# Fitting a helical minibinder to McrC

A hydrophobic surface bordered by charges poses a double problem: a binder must shield nonpolar side chains from water without leaving buried polar groups unpaired. The site considered here, on the 5-methylcytosine-specific restriction enzyme subunit McrC from Prevotella sp. oral taxon 299, has this mixed character.

Target sequence, possibly a single domain: MLLYLCYFVVSDILLTTDRGDYRMKQFSDEKMCRLYEKFIWEFYKRHYPKLNAEASQIDWNVQEDVSDMNVLPIMKTDVMLHFAYRTLIIDAKYYGKTMQNNFNKRTIHSNNLYQIQSYVYNLDKEHIGNVDGMLLYAKTQEEIVPNNQVVLNDGNTIYFRTLDLNQSFEKIKKQLDYLVIV

Starting minibinder, 74 residues: GNLSAPQKQLLYVVIRYLLHIVLEEVGEEDPNEYLDRFKTKDKMIEFAVKLAKKGKEFTPEEIVELMDEFLEEN

The two are predicted to dock like this:
Amino acid sequence: MLLYLCYFVVSDILLTTDRGDYRMKQFSDEKMCRLYEKFIWEFYKRHYPKLNAEASQIDWNVQEDVSDMNVLPIMKTDVMLHFAYRTLIIDAKYYGKTMQNNFNKRTIHSNNLYQIQSYVYNLDKEHIGNVDGMLLYAKTQEEIVPNNQVVLNDGNTIYFRTLDLNQSFEKIKKQLDYLVIV
Amino acid sequence: GNLSAPQKQLLYVVIRYLLHIVLEEVGEEDPNEYLDRFKTKDKMIEFAVKLAKKGKEFTPEEIVELMDEFLEEN
């Protein structure tokens, strides 16, 4: 059943690309982003069933009785993993050009950081430090890869990690295993 | 297709993963050795394209039969 979702995403990409649509470059990047997200989700769903991998909405941590909820956008995670005492939110980032900053600076794209921080903050409603975030970038041919972390004042950690796709499948699998084995 | 090298690599990784699972479900002893018979990323992607063009869902057993046929022909 879960293979079914990745199969359809792959098939759609293959059939569309075979038609030679010249506007495909941006369209293919969107489909590749989706494929990357579903691959990460499906990997953890299959190989770590006890973590109950899901792609869930995060509720805004607001006083609903006195707030206009209709102005709040939907927050939806790519992958949420449930450990015994912690939750890990993984935001899977595939770009045709990683980082999209460039120009002699090697910082995390600020929109990505704001997004994952918002997910962590709103999910950790009591601010007890039991929710972590991870930006998981796909590295294909770039030399520069993020491998850092920041610890927020609530005790939540934001990890910046890279999955290196330019290697054997066995090494890719080991990287994915390493990210969740503590 | 006009896939970039990074796009081809992601597709290859996912296709290989899916076929590995199919081979495990049918009881293949060594899925990696089986999949190495494709020899190149391009051949494995070519098989996936042929499978997608048939426009139907296949059982794991049917997929393995199609893989056997493809590998014998190529």
């Amino acid at each position: 059943m879960l293979l079914y979702l990745c199969y359809f995403v792959v098939s759609d990409i293959l059939l569309t690309t075979d038609r030679g649509d010249y506007r495909m470059k941006q369209f293919s990047d969107e489909k590749m982003c989706r494929l990357y997200e579903k691959f990460i989700w499906e990997f953890y769903k299959r190989h770590y069933p006890k973590l109950n991998a899901e792609a869930s909405q995060i509720d805004w941590n607001v006083q609903e009785d006195v707030s206009d909820m209709n102005v709040l956008p939907i927050m939806k995670t790519d992958v949420m993993l449930h450990f015994a005492y912690r939750t890990l939110i993984i935001d899977a980032k595939y770009y045709g050009k990683t980082m999209q900053n460039n120009f002699n600076k090697r910082t995390i794209h600020s929109n990505n950081l704001y997004q994952i921080q918002s997910y962590v903050y709103n999910l950790d409603k009591e601010h007890i430090g039991n929710v972590d975030g991870m930006l998981l970038y796909a590295k294909t041919q770039e030399e520069i890869v993020p491998n850092n972390q920041v610890v927020l004042n609530d005790g939540n950690t934001i990890y910046f990690r890279t999955l290196d796709l330019n290697q054997s499948f066995e090494k890719i699998k080991k990287q994915l295993d390493y990210l969740v084995i503590v | 297709g006009n896939l970039s090298a990074p796009q081809k690599q992601l597709l290859y990784v996912v296709i290989r993963y899916l076929l590995h699972i199919v081979l495990e479900e049918v009881g293949e002893e060594d899925p990696n050795e089986y999949l190495d018979r494709f020899k190149t990323k391009d051949k494995m992607i070519e098989f996936a394209v042929k499978l997608a063009k048939k426009g139907k869902e296949f059982t794991p057993e049917e997929i393995v039969e199609l893989m056997d046929e493809f590998l014998e022909e190529n």

All structures and outcomes here are computational predictions, and real binding may differ.

The binder's first helix runs from an aliphatic patch around target Val10, Met32 and Leu35 to an aromatic cluster of target Phe39, Phe43 and Phe169. Its second and third helices add flanking contacts. Each candidate is made from, and compared with, the parent sequence, meaning the best design so far. Target residues are labelled as such, and all others belong to the binder.

## 1. Gln7 to Arg, Ile15 to Leu, Leu51 to Ile

In the first helix, Gln7 hydrogen-bonds to target Asp29 and touches target Met32, while Ile15 meets target Val10. Leu51, in the third helix, grazes target Tyr7.

Predicted affinity is lower, so the mutations are dropped. Arg7 forms a salt bridge with target Asp29 and a hydrogen bond to the backbone of target Lys25, but the binder moves, and positions 14 and 15 leave target Val10. The polar gains may not repay the lost packing.

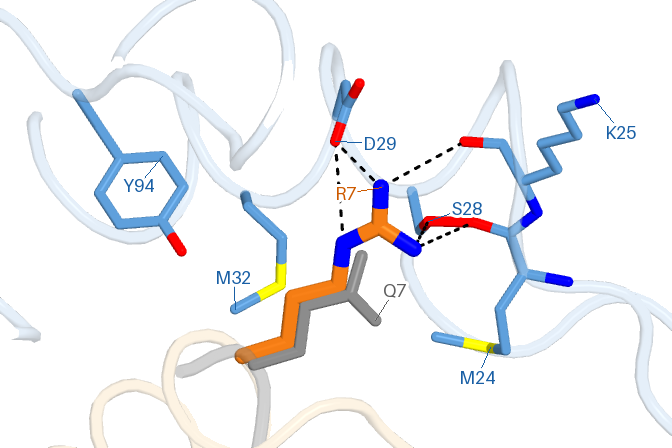
Gln7 to Arg near target Lys25, Asp29 and Met32, with the old side chain gray, the new one orange and target residues blue. In every panel, a dashed line is a polar contact in that particular model; some don't hold up in repeat predictions, and the text doesn't count them.

## 2. Gly1 to Glu, Leu11 to Glu, Val13 to Ile

Gly1 only skims the target. In the first helix, Leu11 covers target Val10, Ile13, Leu14 and Met32, and Val13 meets target Phe39 and Ile172.

The modelled interface deteriorates sharply. Ile13 adds target Phe169, but the binder is displaced and Glu11 makes only glancing contacts. The likeliest cause is the cost of bringing a carboxylate into an aliphatic patch.

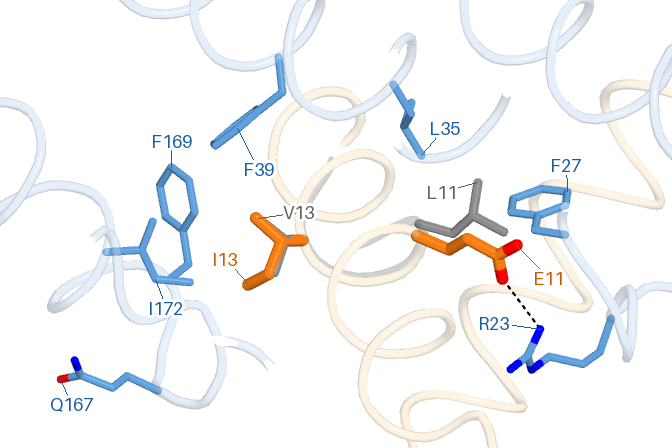
Val13 to Ile and Leu11 to Glu, with target Phe27, Leu35, Phe39 and Phe169.

## 3. Gln7 to Leu, Tyr17 to Ala

Gln7 pairs with target Asp29. Farther along the helix, Tyr17 lies against target Phe39, Phe43 and Phe169 and hydrogen-bonds to target His47.

This candidate is expected to be a much weaker binder. It cannot be placed reliably, so its contacts are unknown. Removing the ring from the aromatic cluster plausibly contributes.

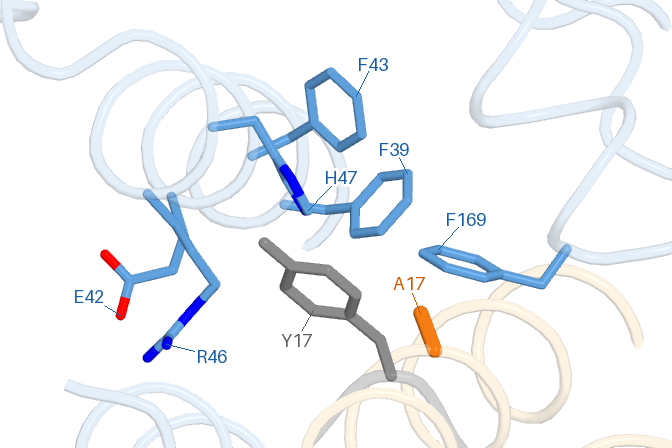
Tyr17 to Ala, with target Phe39, Phe43, His47 and Phe169.

## 4. Val14 to Leu, Leu51 to Ile

Val14, midway along the first helix, sits among target Val10, Leu35 and Phe39, while Leu51 brushes target Tyr7.

Predicted affinity is far lower. Leu14 keeps the same neighbours and Ile51 rests against target Tyr7, but the binder shifts and Gln7 loses its hydrogen bond. Leucine may be too long for the space that valine fills.

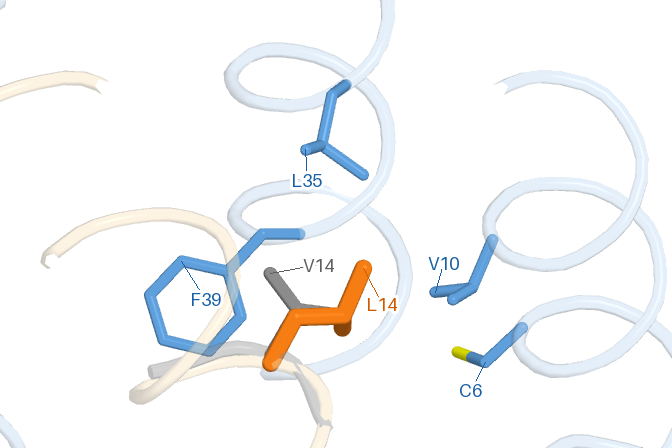
Val14 to Leu, with target Val10, Leu35 and Phe39.

## 5. Ala5 to Ser, Leu11 to Phe, Tyr17 to Phe

Ala5 just reaches target Gln141, Leu11 covers the aliphatic patch, and Tyr17 occupies the aromatic cluster.

Predicted affinity is essentially unchanged, and the parent sequence stays. In a repositioned binder, Phe11 meets target Ile13, Met24, Phe27 and Leu35. Phe17 loses target His47 but keeps its phenylalanine neighbours. Both positions seem to tolerate a nonpolar ring, although gains and losses could be cancelling.

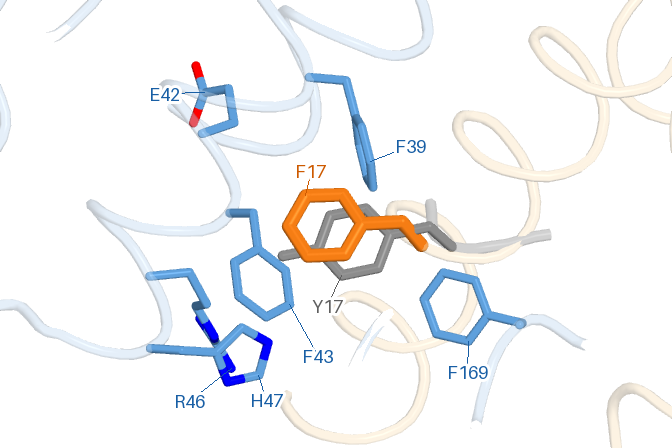
Tyr17 to Phe, with target Phe39, Phe43, His47 and Phe169.

## 6. Gln7 to Ile, Asn32 to Tyr

Both original amides hydrogen-bond to carboxylates: Gln7 to target Asp29, and Asn32, in the second helix, to target Glu170.

The modelled interface deteriorates. Ile7 still touches target Met32, and Tyr32 leans on target Phe169 and Glu170, but both hydrogen bonds disappear. Packing alone seems a poor substitute beside these acids.

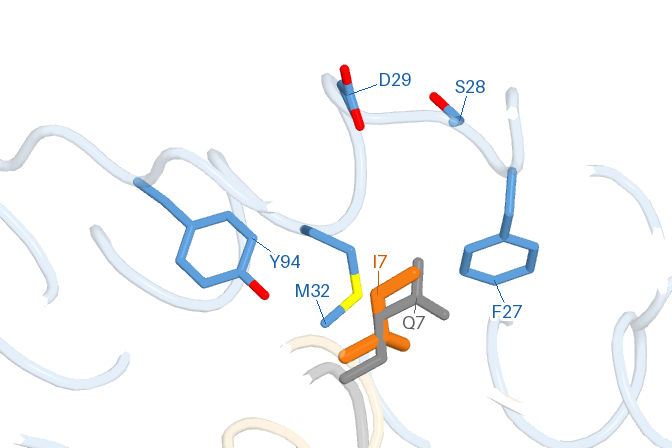
Gln7 to Ile, with target Asp29 and Met32.

## 7. Leu11 to Ser, Tyr17 to Gly, Ile21 to Lys

Leu11 and Tyr17 engage the aliphatic and aromatic regions, respectively. Ile21, a helical turn later, touches target Leu3 and Arg46.

A much weaker binder is expected, and no dependable arrangement emerges. Serine and glycine remove hydrophobic surface, glycine tends to destabilize helices, and lysine could repel target Arg46. Any of these might be responsible.

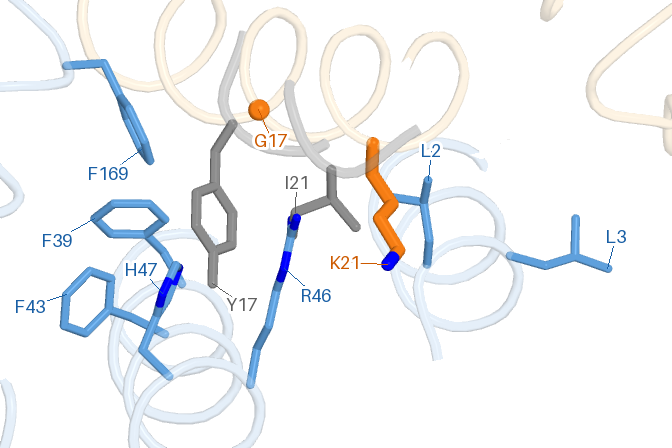
Tyr17 to Gly and Ile21 to Lys, with target Leu3, Phe39, Phe43 and Arg46.

## 8. Leu3 to Asn, Tyr17 to Leu

Leu3, in the opening loop, rests on target Thr17, while Tyr17 spans the aromatic cluster.

Predicted affinity falls steeply. Asn3 finds no lasting partner, and Leu17 keeps target Phe39 and Phe169 but misses target Phe43 and His47. This suggests that position 17 needs the reach and flat face of a ring as well as hydrophobicity.

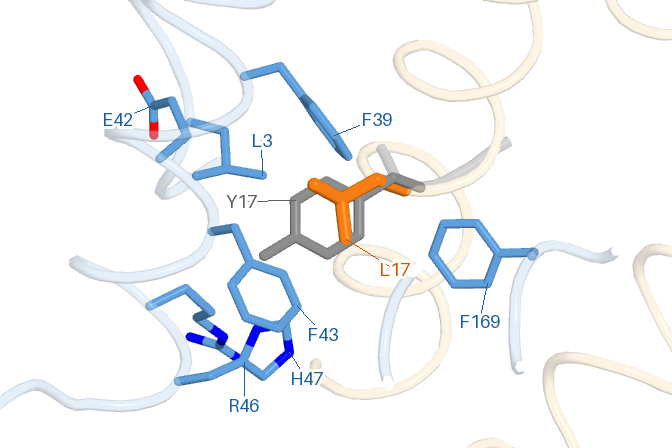
Tyr17 to Leu, with target Phe39, Phe43 and Phe169.

## 9. Leu10 to Tyr, Val14 to Leu, Ala52 to Phe

Leu10 is surrounded by target Met32, Leu35, Tyr36, Tyr94 and Leu165, and Val14 shares target Leu35. Ala52, in the third helix, faces target Ser11 and Leu15.

The modelled interface deteriorates severely, leaving the binder's placement uncertain. Every mutation enlarges a side chain already in contact, so crowding is a reasonable guess.

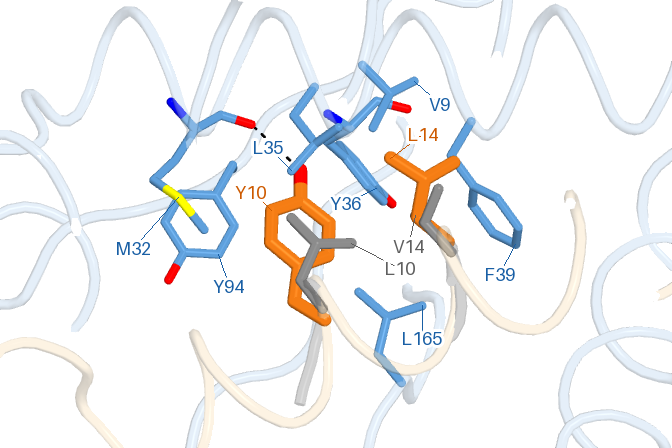
Leu10 to Tyr and Val14 to Leu, with target Met32, Leu35, Tyr36 and Phe39.

## 10. Val14 to Asp, Ile21 to Val, Leu51 to Thr

Val14 faces target Val10, Leu35 and Phe39, Ile21 meets target Leu3 and Arg46, and Leu51 skims target Tyr7.

Predicted affinity is much lower, with no trustworthy complex to inspect. Burying the charge of Asp14 is probably costly, though the other mutations may add to the loss.

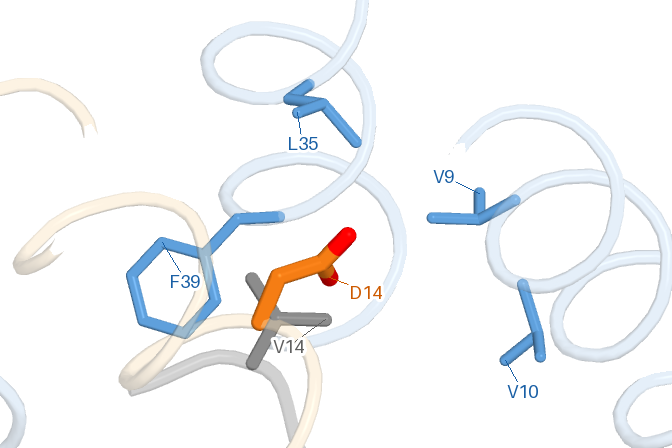
Val14 to Asp, with target Val10, Leu35 and Phe39.

## 11. Leu3 to Asp, Ile21 to Phe

The binder's Leu3 touches target Thr17, and Ile21 lies against target Leu3 and Arg46.

This candidate is expected to be a weaker binder. Phe21 gains no new partners, while Asp3 leaves target Thr17 and only grazes target Asn166. Either the lost loop contact or the bulkier ring could explain the decline.

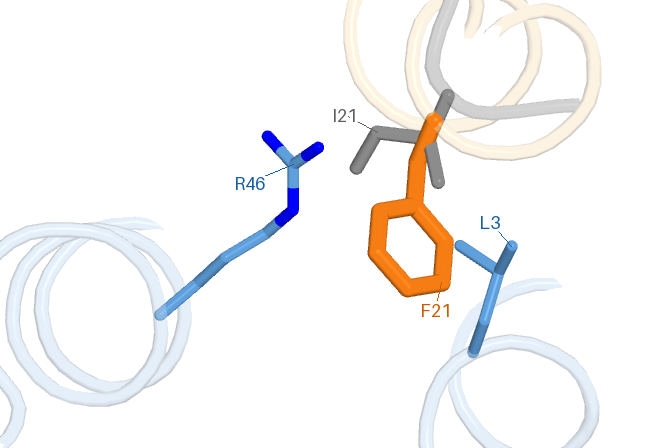
Ile21 to Phe, with target Leu3 and Arg46.

## 12. Val14 to Ile, Leu18 to Phe, Glu57 to Asp

Val14 touches target Val10, Leu35 and Phe39. One turn along, Leu18 meets target Leu3 and Cys6, and the loop residue Glu57 brushes target Tyr4.

The modelled interface deteriorates. Phe18 keeps the same partners, but the binder moves: positions 14 and 15 lose target Val10, and Leu10 loses target Leu165. Added bulk may be levering the helix out of place.

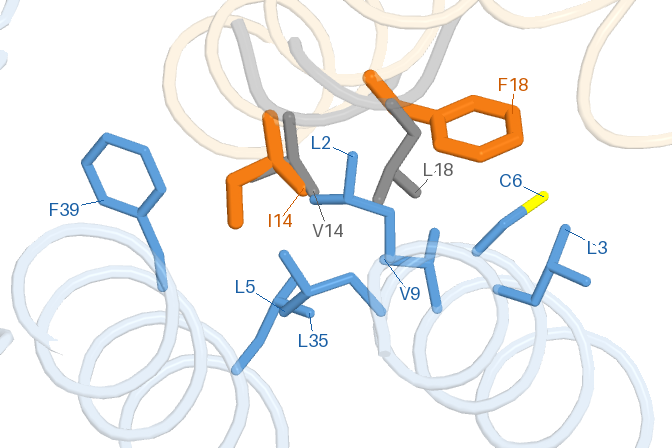
Val14 to Ile and Leu18 to Phe, with target Leu3, Cys6, Leu35 and Phe39.

## 13. Leu3 to Met, Gln7 to Ala, Leu11 to Ala

Leu3 contacts target Thr17, Gln7 bonds to target Asp29, and Leu11 covers the aliphatic patch.

Predicted affinity is lower. Met3 reaches target Ile13 and Ala7 retains target Met32, but Ala11 makes little contact and the binder settles differently. Alanine is probably too small to cover the patch.

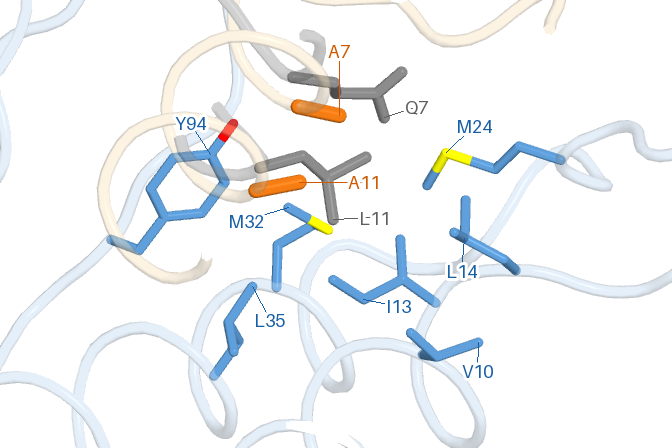
Gln7 to Ala and Leu11 to Ala, with target Val10, Ile13, Leu14 and Met32.

## 14. Gln9 to Arg, Tyr17 to Phe, Val49 to Thr

Gln9, in the first helix, hydrogen-bonds to the backbone of target Leu165, and Tyr17 bonds to target His47. Val49, in the third helix, touches target Leu14.

The modelled interface improves, and this candidate becomes the parent sequence. Arg9 hydrogen-bonds to target Asn166, Thr49 meets target Asp18, and Phe17 contacts target Phe39, Glu42, Phe43, Arg46 and Phe169. Phe17 also appears in candidate 5 without net benefit, so the gain may depend on its companions.

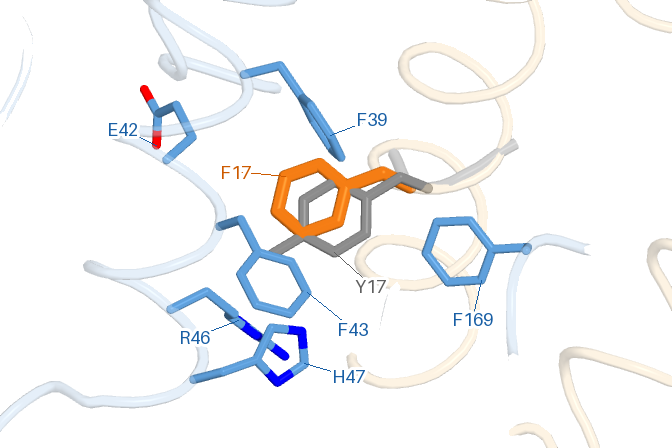
Tyr17 to Phe, with target Phe39, Glu42, Phe43, Arg46 and Phe169.

## 15. Ser4 to Thr, Arg16 to Tyr

Ser4, in the opening loop, has no persistent target partner. Arg16, in the first helix, lies against target Phe169.

Predicted affinity is higher, and both mutations are carried forward. Tyr16 keeps target Phe169, and Val13 gains target Leu165. Since Thr4 makes no lasting contact either, pairing the aromatic rings is the likelier source of the gain.

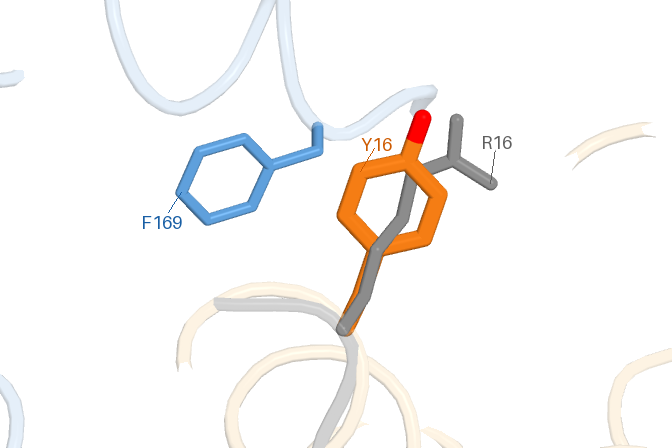
Arg16 to Tyr, beside target Phe169.

## 16. Phe17 to Tyr, Asn32 to Asp

Phe17 occupies the aromatic cluster, and Asn32 hydrogen-bonds to target Glu170.

A weaker binder is expected, so neither mutation is kept. Tyr17 regains its bond to target His47, but Asp32 disengages and Glu24 loses a salt bridge with target Arg46. Repulsion between Asp32 and target Glu170 is plausible, though the restored hydroxyl may also matter.

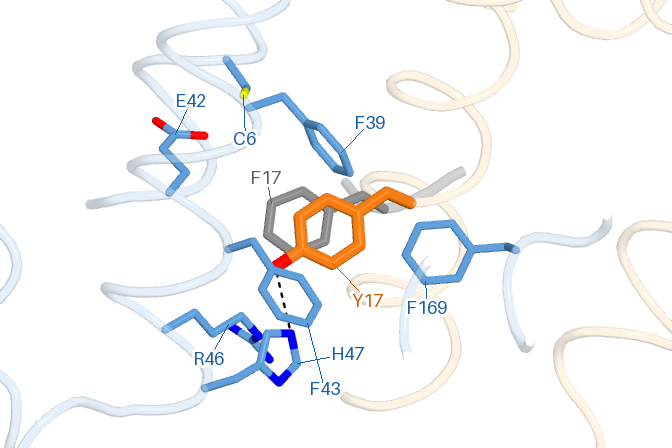
Phe17 to Tyr, with target Phe39, Phe43, Arg46 and His47.

## What the target wants from a binder

Candidate 15 is the best design, with far higher predicted affinity than the start and a confidently modelled interface. It carries Ser4 to Thr, Gln9 to Arg, Arg16 to Tyr, Tyr17 to Phe and Val49 to Thr.

Final sequence: GNLTAPQKRLLYVVIYFLLHIVLEEVGEEDPNEYLDRFKTKDKMIEFATKLAKKGKEFTPEEIVELMDEFLEEN

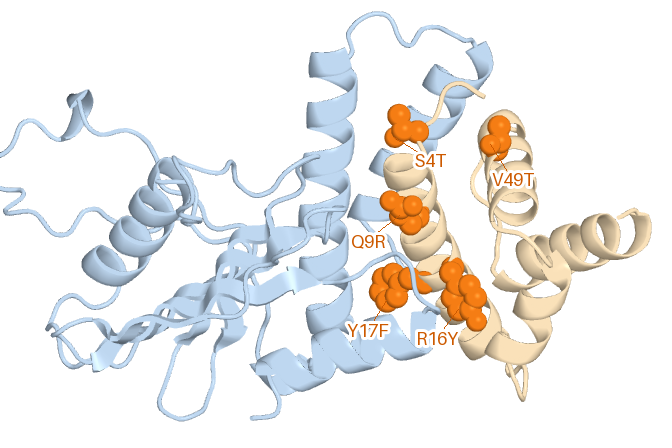
The final complex, with the target pale blue, the binder pale orange and side chains that differ from the start as orange spheres.

Because every candidate combines mutations, preferences at single positions remain inferences. The predictions favor a hydrophobic helical face built on Leu10, Leu11, Val13, Val14 and Phe17, extended by Ile15, Leu18 and Ile21. Position 11 suits a sizeable nonpolar side chain, position 14 a compact valine, and position 17 an aromatic ring, with Tyr16 alongside against target Phe169.

Around this core, they favor neutral amides at positions 7 and 32. The best design also sets Arg9 beside target Asn166 and pairs Glu24 with target Arg46 and Lys53 with target Asp18. They disfavor acids at positions 11, 14 and 32, small side chains at 11 and 17, and extra bulk at 14.